# Redesigning a nanobody against NovJ

The target is the short-chain reductase protein NovJ: MNSKIAIVTGANRGLGKALAEKLAHDGIFVILVSRDVKKAEPTLQAIEKLGGKGMIKQCDISKTSDIEMFAQDISKDFSCIDILINCAAINIDGQEVTIETMPLELMEQTLATNFYGTLWMCKHIVPLMRPSKDGRIINFSSGLGQLGVPRMGPMPAYSMSKTIVNAITKNLAEELKDTNIIVTSVDPGWVLTDMGGPNAMLTIPEGIDTPYWLATAPANEISSGYFYKERKVLDW

The starting nanobody, numbered sequentially like the target: QVQLQESGGGLVQAGGSLRLSCAVSGITVRIIDTYWYRQAPGKQRELVAIIWIGGETFYADSAKGRFTISRDNTKNTVYLQMDNLKPEDTAVYYCNAEYNGIDYWGQGTQVTVSS

The two are predicted to dock like this:
Amino acid sequence: MNSKIAIVTGANRGLGKALAEKLAHDGIFVILVSRDVKKAEPTLQAIEKLGGKGMIKQCDISKTSDIEMFAQDISKDFSCIDILINCAAINIDGQEVTIETMPLELMEQTLATNFYGTLWMCKHIVPLMRPSKDGRIINFSSGLGQLGVPRMGPMPAYSMSKTIVNAITKNLAEELKDTNIIVTSVDPGWVLTDMGGPNAMLTIPEGIDTPYWLATAPANEISSGYFYKERKVLDW
Amino acid sequence: QVQLQESGGGLVQAGGSLRLSCAVSGITVRIIDTYWYRQAPGKQRELVAIIWIGGETFYADSAKGRFTISRDNTKNTVYLQMDNLKPEDTAVYYCNAEYNGIDYWGQGTQVTVSS
């Protein structure tokens, strides 16, 4: 197969949908991961209408067993995965939550998707990526997860979950240093989505610029094990 | 708290029209993806229409050319205009929004199309 194969989580809406559509427009076969297949069908139809190719796979990345079954299922049809984009996330803190006031269930739900979902997707998909001549893992993170800058704002569960995602990137990049796989975290910026809110400054097309660049740019332009925003390395 | 409330259902003769409303509270409709689903008795729930944050729309084949989804940011309401209704459109219609990774559902509004 001459075309690259990409897995995009959260592909039914927002940044994941837009990124999946752009990858497919540029000739990449896209596996659209969504917990609700019906919601991803429009993404697939949009891809196919423009001559692209893809498929939908149902997977709730907050459930470890779903990820295991997904990986087993795609291994039957694909011997090589080139791009893994971990875009699915939740942000349920609200404006008033603090560490002191946080319901236990809020933190558990946040970690199940943002941390464990990312971690287990990496664990189970990396074996399928090792044959790639130009592998890319892009983990969606956030500037709210930075530790090297002053703390700015609320959402402690979301923020901590994105810090942990950056730790996944660092560990996995080191583990894969002798392979053709580049592992990066990305802050897409403050994008007009449900997570960014009504005052966000960036459009969805602007928000996918850096993730798309990380997925497709020549390997010598990107450093594995780094956190990116606006195509530049960001402090941890 | 995000809440969705459907209204505008009722009994209508075949060929007629209805406009369903999904009033949203707790969040602006500008920053959510909003879906209309329907479920006939004994059948699986099916997607009818979508309006995404950017204003792009999608229609299931059963709805294309007859239904129109739209958004009124001033009233914080999403509409489903249903024209040329058929008996097979009889169902409970549900509004759904996805916000911050969580699904929110309205309680549904009944649409009954008589022949």

All structures and binding changes here are computed predictions, not laboratory observations.

Mutant 1. Suppose we make the replacements Phe58→Tyr in the binder's CDR2 and Asn96→Ser in its CDR3. Would that be an upgrade? Prediction: no, more of a wash. Tyr58 lies against the target's helical Pro42 and Gln45, just as phenylalanine does. The shorter Ser96 gives up a hydrogen bond to target Lys39, and binder Ile50 slips off Pro42, apparently at little net cost. The starting design remains the parent sequence.

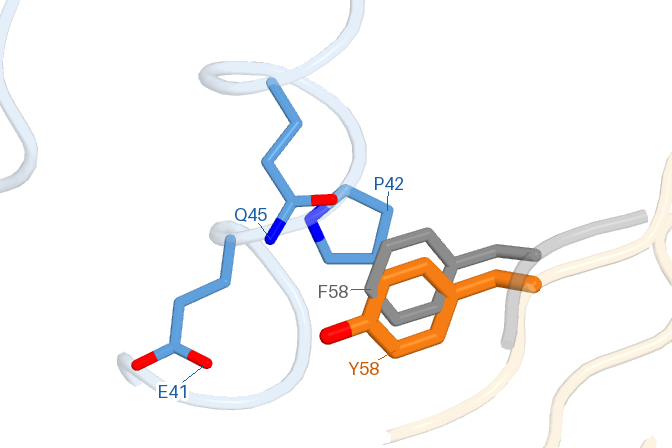
Phe58→Tyr beside target Glu41, Pro42 and Gln45, with the old side chain in gray, the new one in orange and target residues in blue. Each close-up shows one of several predicted models, with close polar atoms joined by dashes; only those that persist from model to model count as bonds in the text.

Mutant 2. Is the binder improved by Phe58→Trp? Prediction: it appears so. Tryptophan keeps the packing against target Pro42 and Gln45 and adds a hydrogen bond to Gln45. Its broad ring carries an NH group that phenylalanine lacks, which probably suits a patch that pairs a nonpolar proline with a polar amide. Trp58 joins the parent sequence.

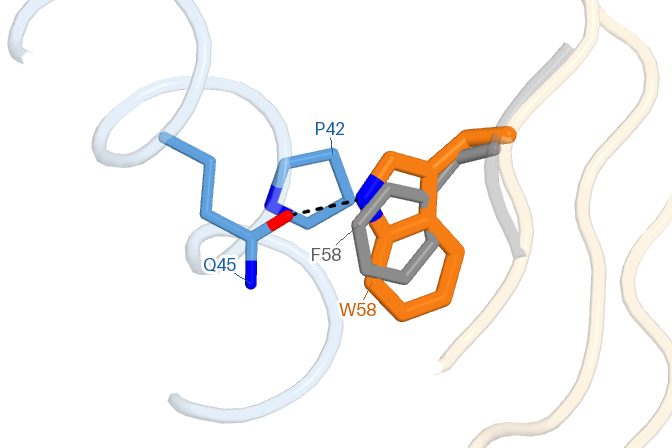
Phe58→Trp with target Pro42 and Gln45.

Mutant 3. Should Trp52→Tyr, in CDR2, be avoided? Prediction: no, it boosts binding. Tryptophan touches target Lys17 and Pro42, whereas tyrosine keeps only Lys17. Binder Arg30 gains a contact with target Pro198, but two salt bridges disappear, from binder Asp33 to target Arg13 and from binder Glu56 to Lys17. These mostly lost contacts do not explain the gain. Tyr52 is carried forward.

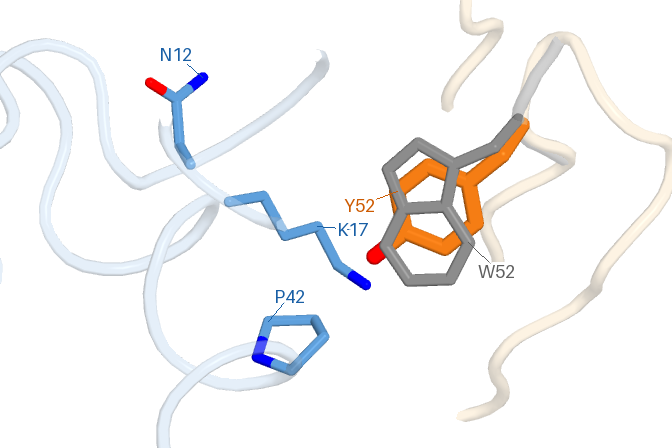
Trp52→Tyr near target Asn12, Lys17 and Pro42.

Mutant 4. Do Ile50→Met in CDR2 and Ile102→Tyr in CDR3 raise, lower or preserve binding? Prediction: they lower it sharply. Met50 still meets target Pro42 and Tyr102 still meets target Ile92, so the contacts offer no clear cause. A flexible methionine or a bulky ring may fit less well than compact isoleucine, but the two effects cannot be separated. Both isoleucines stay.

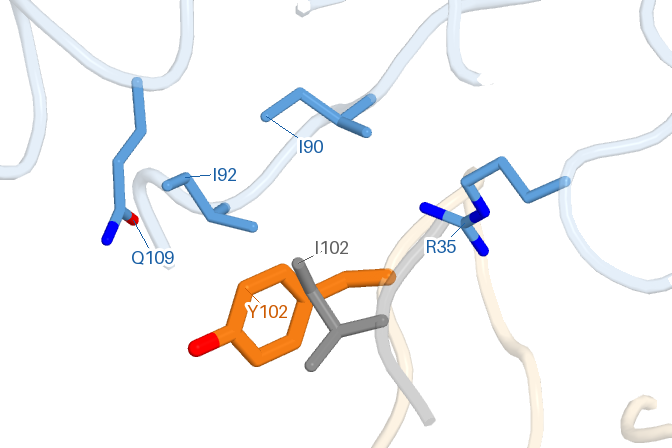
Ile102→Tyr among target Arg35, Ile90, Ile92 and Gln109.

Mutant 5. Suppose we swap in Arg30→Ser in CDR1 and Asn100→Gly in CDR3. Would that be an upgrade? Prediction: yes, an upgrade. Serine drops the arginine's packing and hydrogen bond with target Pro198. Glycine loses the asparagine's side-chain hydrogen bonds to the backbone of target Asn91 and Met195, but keeps the main-chain bonds to Asn91 and Asp194. Its flexibility may let the loop settle more comfortably, though either replacement could be responsible. Both enter the parent sequence.

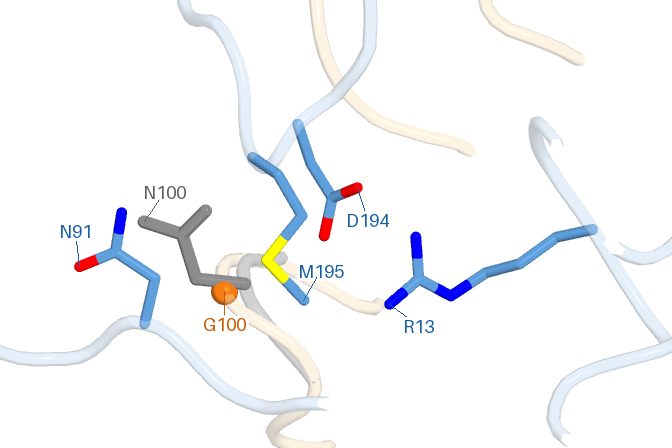
Asn100→Gly with target Arg13, Asn91, Asp194 and Met195.

Mutant 6. Is the binder improved by Ile31→Phe in CDR1 together with Gly100→Asp? Prediction: it appears not; binding worsens greatly. Isoleucine rests on target Gly197 and Pro198, while Phe31 reaches only the proline. Asp100 touches target Asn91 but loses the backbone-to-backbone bond with it, and puts a negative charge close to target Asp194. Repulsion and the missing bond are plausible causes, although Phe31 may contribute. Neither is kept.

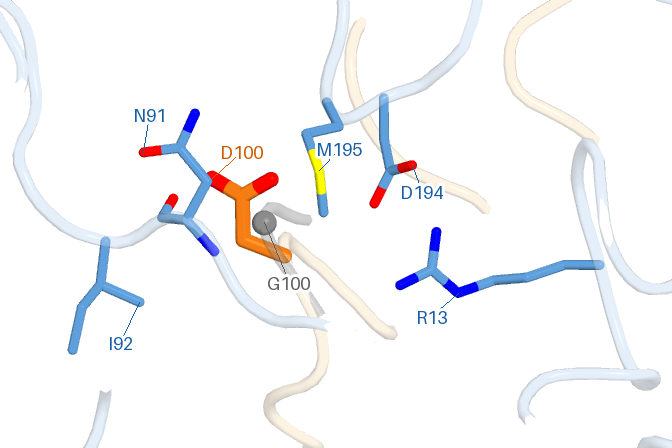
Gly100→Asp amid target Arg13, Asn91, Ile92, Asp194 and Met195.

Mutant 7. Should Ile53→Val, in CDR2, be avoided? Prediction: not necessarily; it is neutral. Isoleucine sits against target Thr193, and valine, one carbon smaller, sits against neighboring Leu192 instead. Trading one small nonpolar contact for another on the same loop seems an even exchange. The parent sequence keeps Ile53.

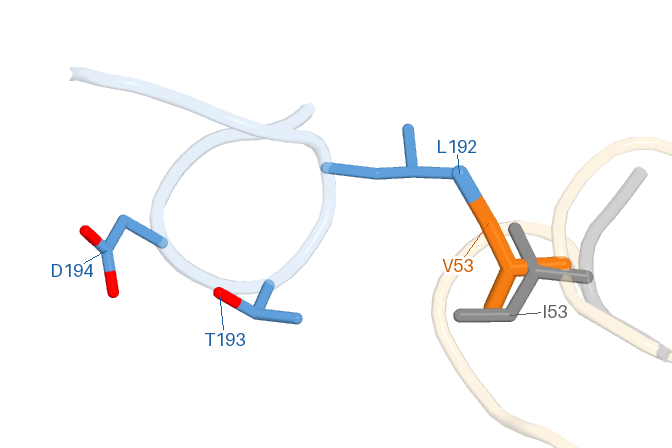
Ile53→Val next to target Leu192, Thr193 and Asp194.

Mutant 8. Does Tyr35→His, in CDR1, raise, lower or preserve binding? Prediction: it lowers it. Both rings lie against target Lys39, so no contact is lost outright. Histidine is smaller and less electron-rich, and may make a poorer partner for the lysine's long chain and positive tip. Tyr35 stays.

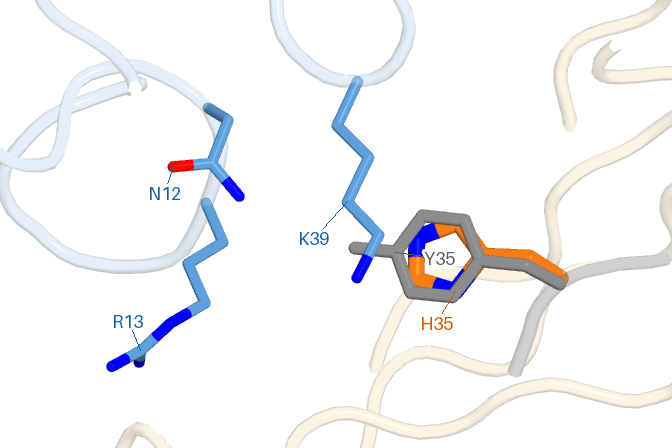
Tyr35→His near target Asn12, Arg13 and Lys39.

Mutant 9. Suppose we put Gly101→Trp into CDR3. Would that be an upgrade? Prediction: no, a major downgrade. Glycine's backbone hydrogen-bonds to target Arg35 and Asp194. Tryptophan keeps the Arg35 bond and adds packing against Arg35 and Ile90, but the Asp194 bond goes, as does the one between binder Gly100 and target Asn91. Making room for the ring probably displaces the loop, costing more than the new packing returns. Gly101 is retained.

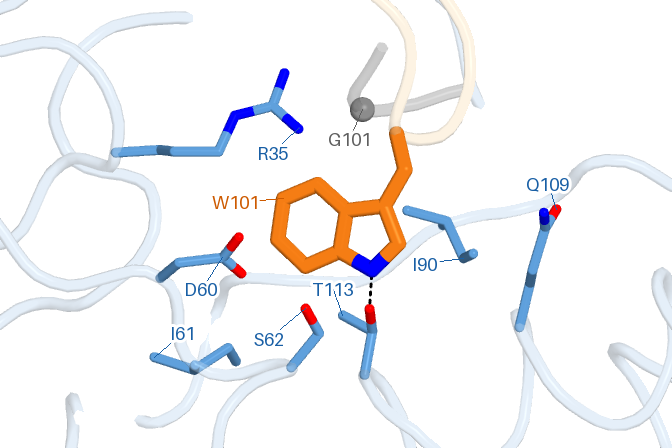
Gly101→Trp, with the old binder laid onto the new pose, among target residues including Arg35, Ile90, Gln109 and Thr113.

Mutant 10. Is the binder improved by Ile102→Leu? Prediction: it appears not; little changes. Isoleucine touches both Ile90 and Ile92 of the target, while leucine touches only Ile92, and binder Glu98 picks up a contact with target Lys39. This nonpolar patch seems to tolerate different branching in a side chain of the same size. The parent sequence is unchanged.

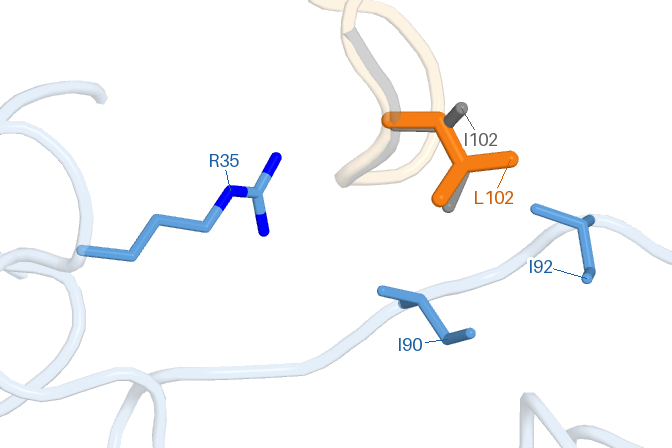
Ile102→Leu with target Arg35, Ile90 and Ile92.

Mutant 11. Should the combination of Ile31→Ser, Ile53→Val, Gly54→Thr and Asn96→Asp be avoided? Prediction: no, it boosts binding. Asp96 turns a hydrogen bond with target Lys39 into a salt bridge. In CDR2, Val53 spreads across target Leu192, Thr193 and Asp194, and Thr54 reaches Leu192 where glycine had no lasting contact. Ser31 gives up the packing on Gly197 and Pro198 and only grazes the target, while binder Ser30 now meets Pro198. On the debit side, binder Asp33 sits near the like-charged Asp194, and framework Tyr37 leaves Lys39. The salt bridge and wider loop coverage are plausible contributors, but only Val53 has been tried alone, with a neutral prediction. All four join the parent sequence.

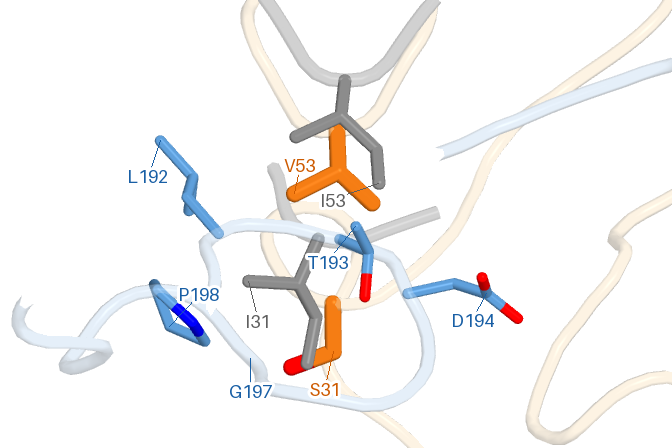
Ile53→Val and Ile31→Ser along target Leu192, Thr193, Asp194, Gly197 and Pro198.

Mutant 12. Do Asp33→Thr in CDR1 and Glu98→Tyr in CDR3 raise, lower or preserve binding? Prediction: they lower it substantially. Thr33 replaces the charge clash at target Asp194 with hydrogen bonds. Tyr98 hydrogen-bonds to target Arg13, but cannot form the glutamate's salt bridges to Arg13 and Lys39. Binder Tyr35, Tyr37 and Tyr52 gain contacts, while Val53 and Thr54 leave target Leu192 and Gly100 loses its bond to Asp194. Removing an acid from between two positive residues is a likely cause, though it is not tested alone. Both replacements are dropped.

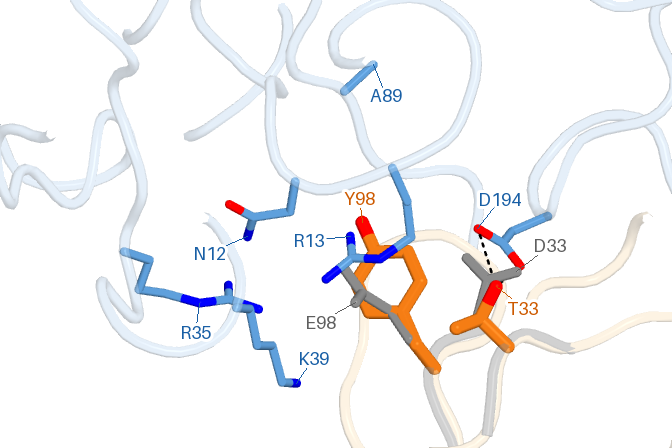
Glu98→Tyr and Asp33→Thr with target Asn12, Arg13, Arg35, Lys39, Ala89 and Asp194.

Mutant 13. Suppose we swap in Ser30→Tyr. Would that be an upgrade? Prediction: no, more of a wash. Serine and tyrosine each touch target Pro198 and nothing else. Aromatic rings often stack well on proline, but here the extra surface seems to add little. Ser30 stays.

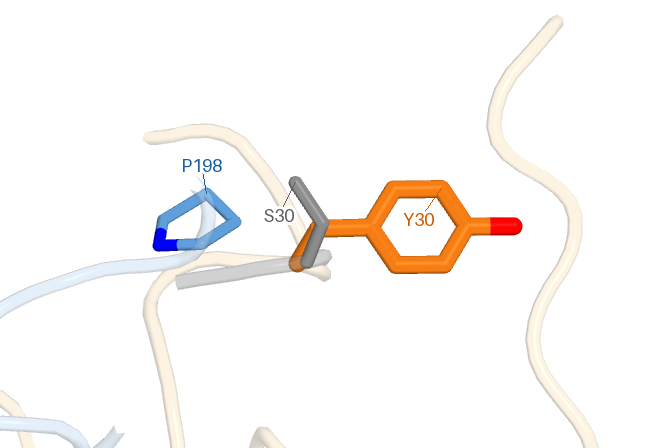
Ser30→Tyr beside target Pro198.

Mutant 14. Is the binder improved by Trp58→Gly, Asp96→Asn, Glu98→Asp and Gly100→Asp together? Prediction: it appears not; binding worsens severely. The complex cannot be modelled reliably, so the new contacts are unknown. In the parent sequence, Trp58 covers target Pro42 and Gln45, Asp96 and Glu98 pair with Lys39, Glu98 also pairs with Arg13, and Gly100 bonds to Asn91 and Asp194. Removing the ring, neutralizing one acid, shortening another and adding a charge near Asp194 probably disturbs too many anchors at once. None is adopted.

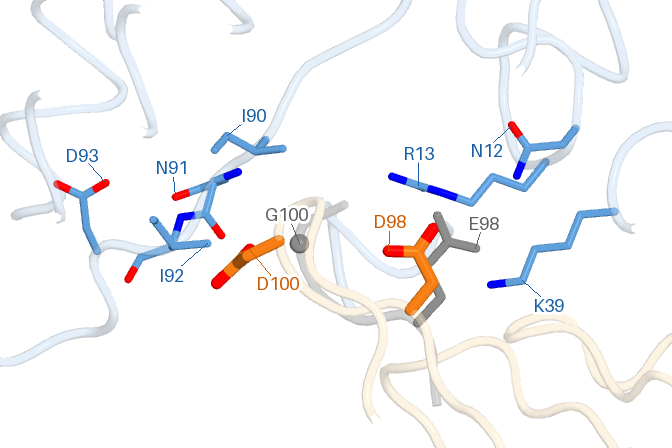
Gly100→Asp and Glu98→Asp, with the mutant laid onto the parent sequence's pose, near target residues including Arg13, Lys39, Asn91 and Ile92.

Mutant 15. Should Ile32→Ser in CDR1 with Ile50→Val be avoided? Prediction: no, the pair boosts binding. Position 32 only brushes target Asp194, before and after. Val50 loses the isoleucine's faint contact with target Pro42, and the binder's framework Leu47 now rests on that proline. Trimming these marginal side chains may allow a closer fit, but the contacts explain little and neither replacement is isolated. Both go into the parent sequence.

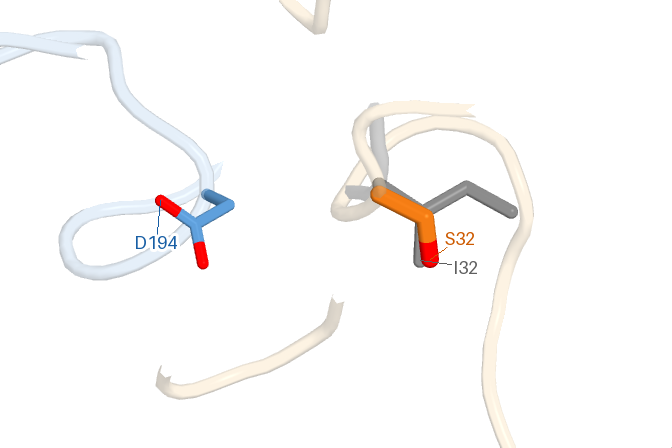
Ile32→Ser next to target Asp194.

Mutant 16. Does Ile102→Val raise, lower or preserve binding? Prediction: it preserves it. Valine reaches both target Ile90 and Ile92, as isoleucine does. Along with the leucine result, this suggests that the patch accepts a range of branched aliphatic side chains. Ile102 remains.

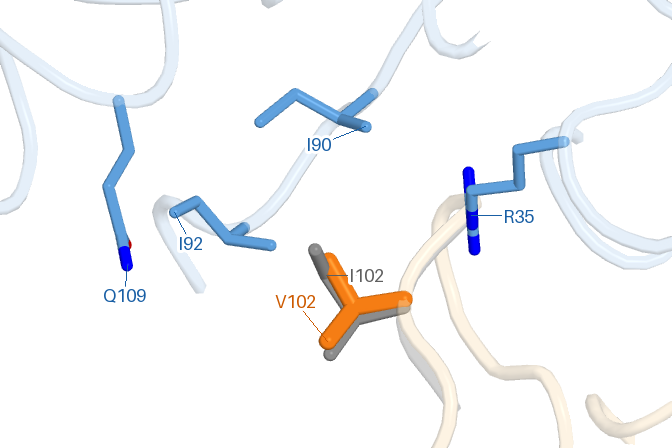
Ile102→Val among target Arg35, Ile90, Ile92 and Gln109.

Mutant 17. Suppose we combine Val53→Ile with Ile102→Val. Would that be an upgrade? Prediction: no, binding stays about level. Ile53 keeps target Leu192 and Thr193 and trades Asp194 for Gly197 and Pro198, while Val102 holds on to Ile90 and Ile92. As before, isoleucine and valine look interchangeable at both positions. The parent sequence stands.

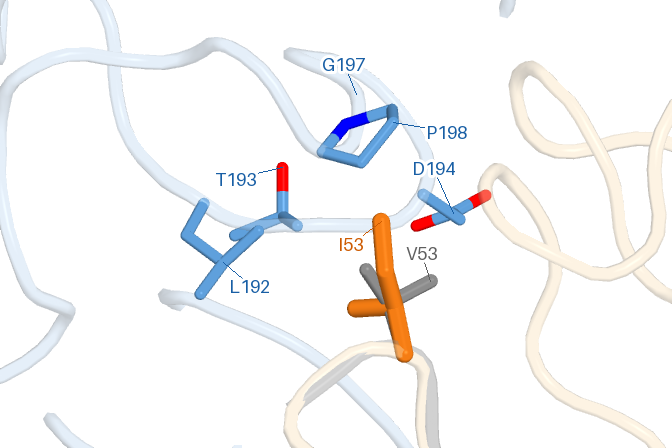
Val53→Ile along target Leu192, Thr193, Asp194, Gly197 and Pro198.

The best design overall is mutant 15, which has a confidently modelled interface and is predicted to bind far better than the start. It carries Arg30→Ser, Ile31→Ser, Ile32→Ser, Ile50→Val, Trp52→Tyr, Ile53→Val, Gly54→Thr, Phe58→Trp, Asn96→Asp and Asn100→Gly.

Its sequence is: QVQLQESGGGLVQAGGSLRLSCAVSGITVSSSDTYWYRQAPGKQRELVAVIYVTGETWYADSAKGRFTISRDNTKNTVYLQMDNLKPEDTAVYYCDAEYGGIDYWGQGTQVTVSS

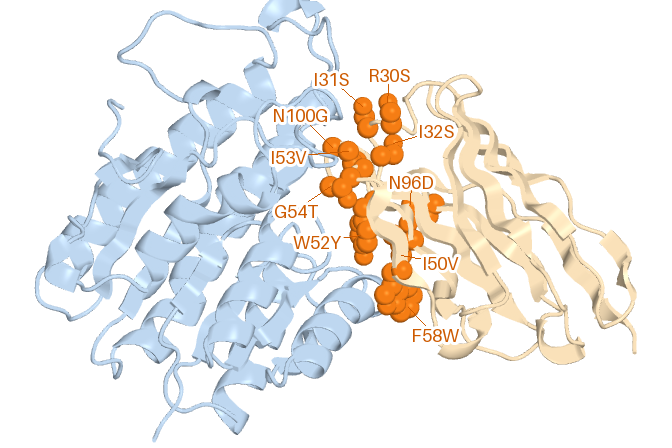
The final complex, with the target in pale blue, the binder in pale orange and side chains that differ from the start as orange spheres.

So what does NovJ want from a binder? The predictions favor an acidic CDR3, with binder Asp96, Glu98 and Asp103 facing the positive cluster of target Arg13, Arg35 and Lys39. Between those acids, they favor glycines at binder positions 100 and 101, whose backbones bond to target Asn91, Asp194 and Arg35. Position 102 suits isoleucine, valine or leucine against the target's Ile90 and Ile92 patch.

On the target's helices, the predictions favor aromatic binder residues: Trp58 on Pro42 and Gln45, Tyr52 on Lys17 and Tyr35 on Lys39, with framework Tyr37 and Leu47 adding contact around Lys38. On the target loop from Leu192 to Pro198, modest side chains suffice, namely valine or isoleucine at binder position 53, threonine at 54 and serine at 30.

The predictions argue against tryptophan at binder position 101 and histidine at 35. They also warn against aspartate at 100, replacing Glu98, and pairing Met50 with Tyr102, although those replacements appear only in combinations. More contact is not a dependable guide here, since several of the predicted gains come with smaller side chains.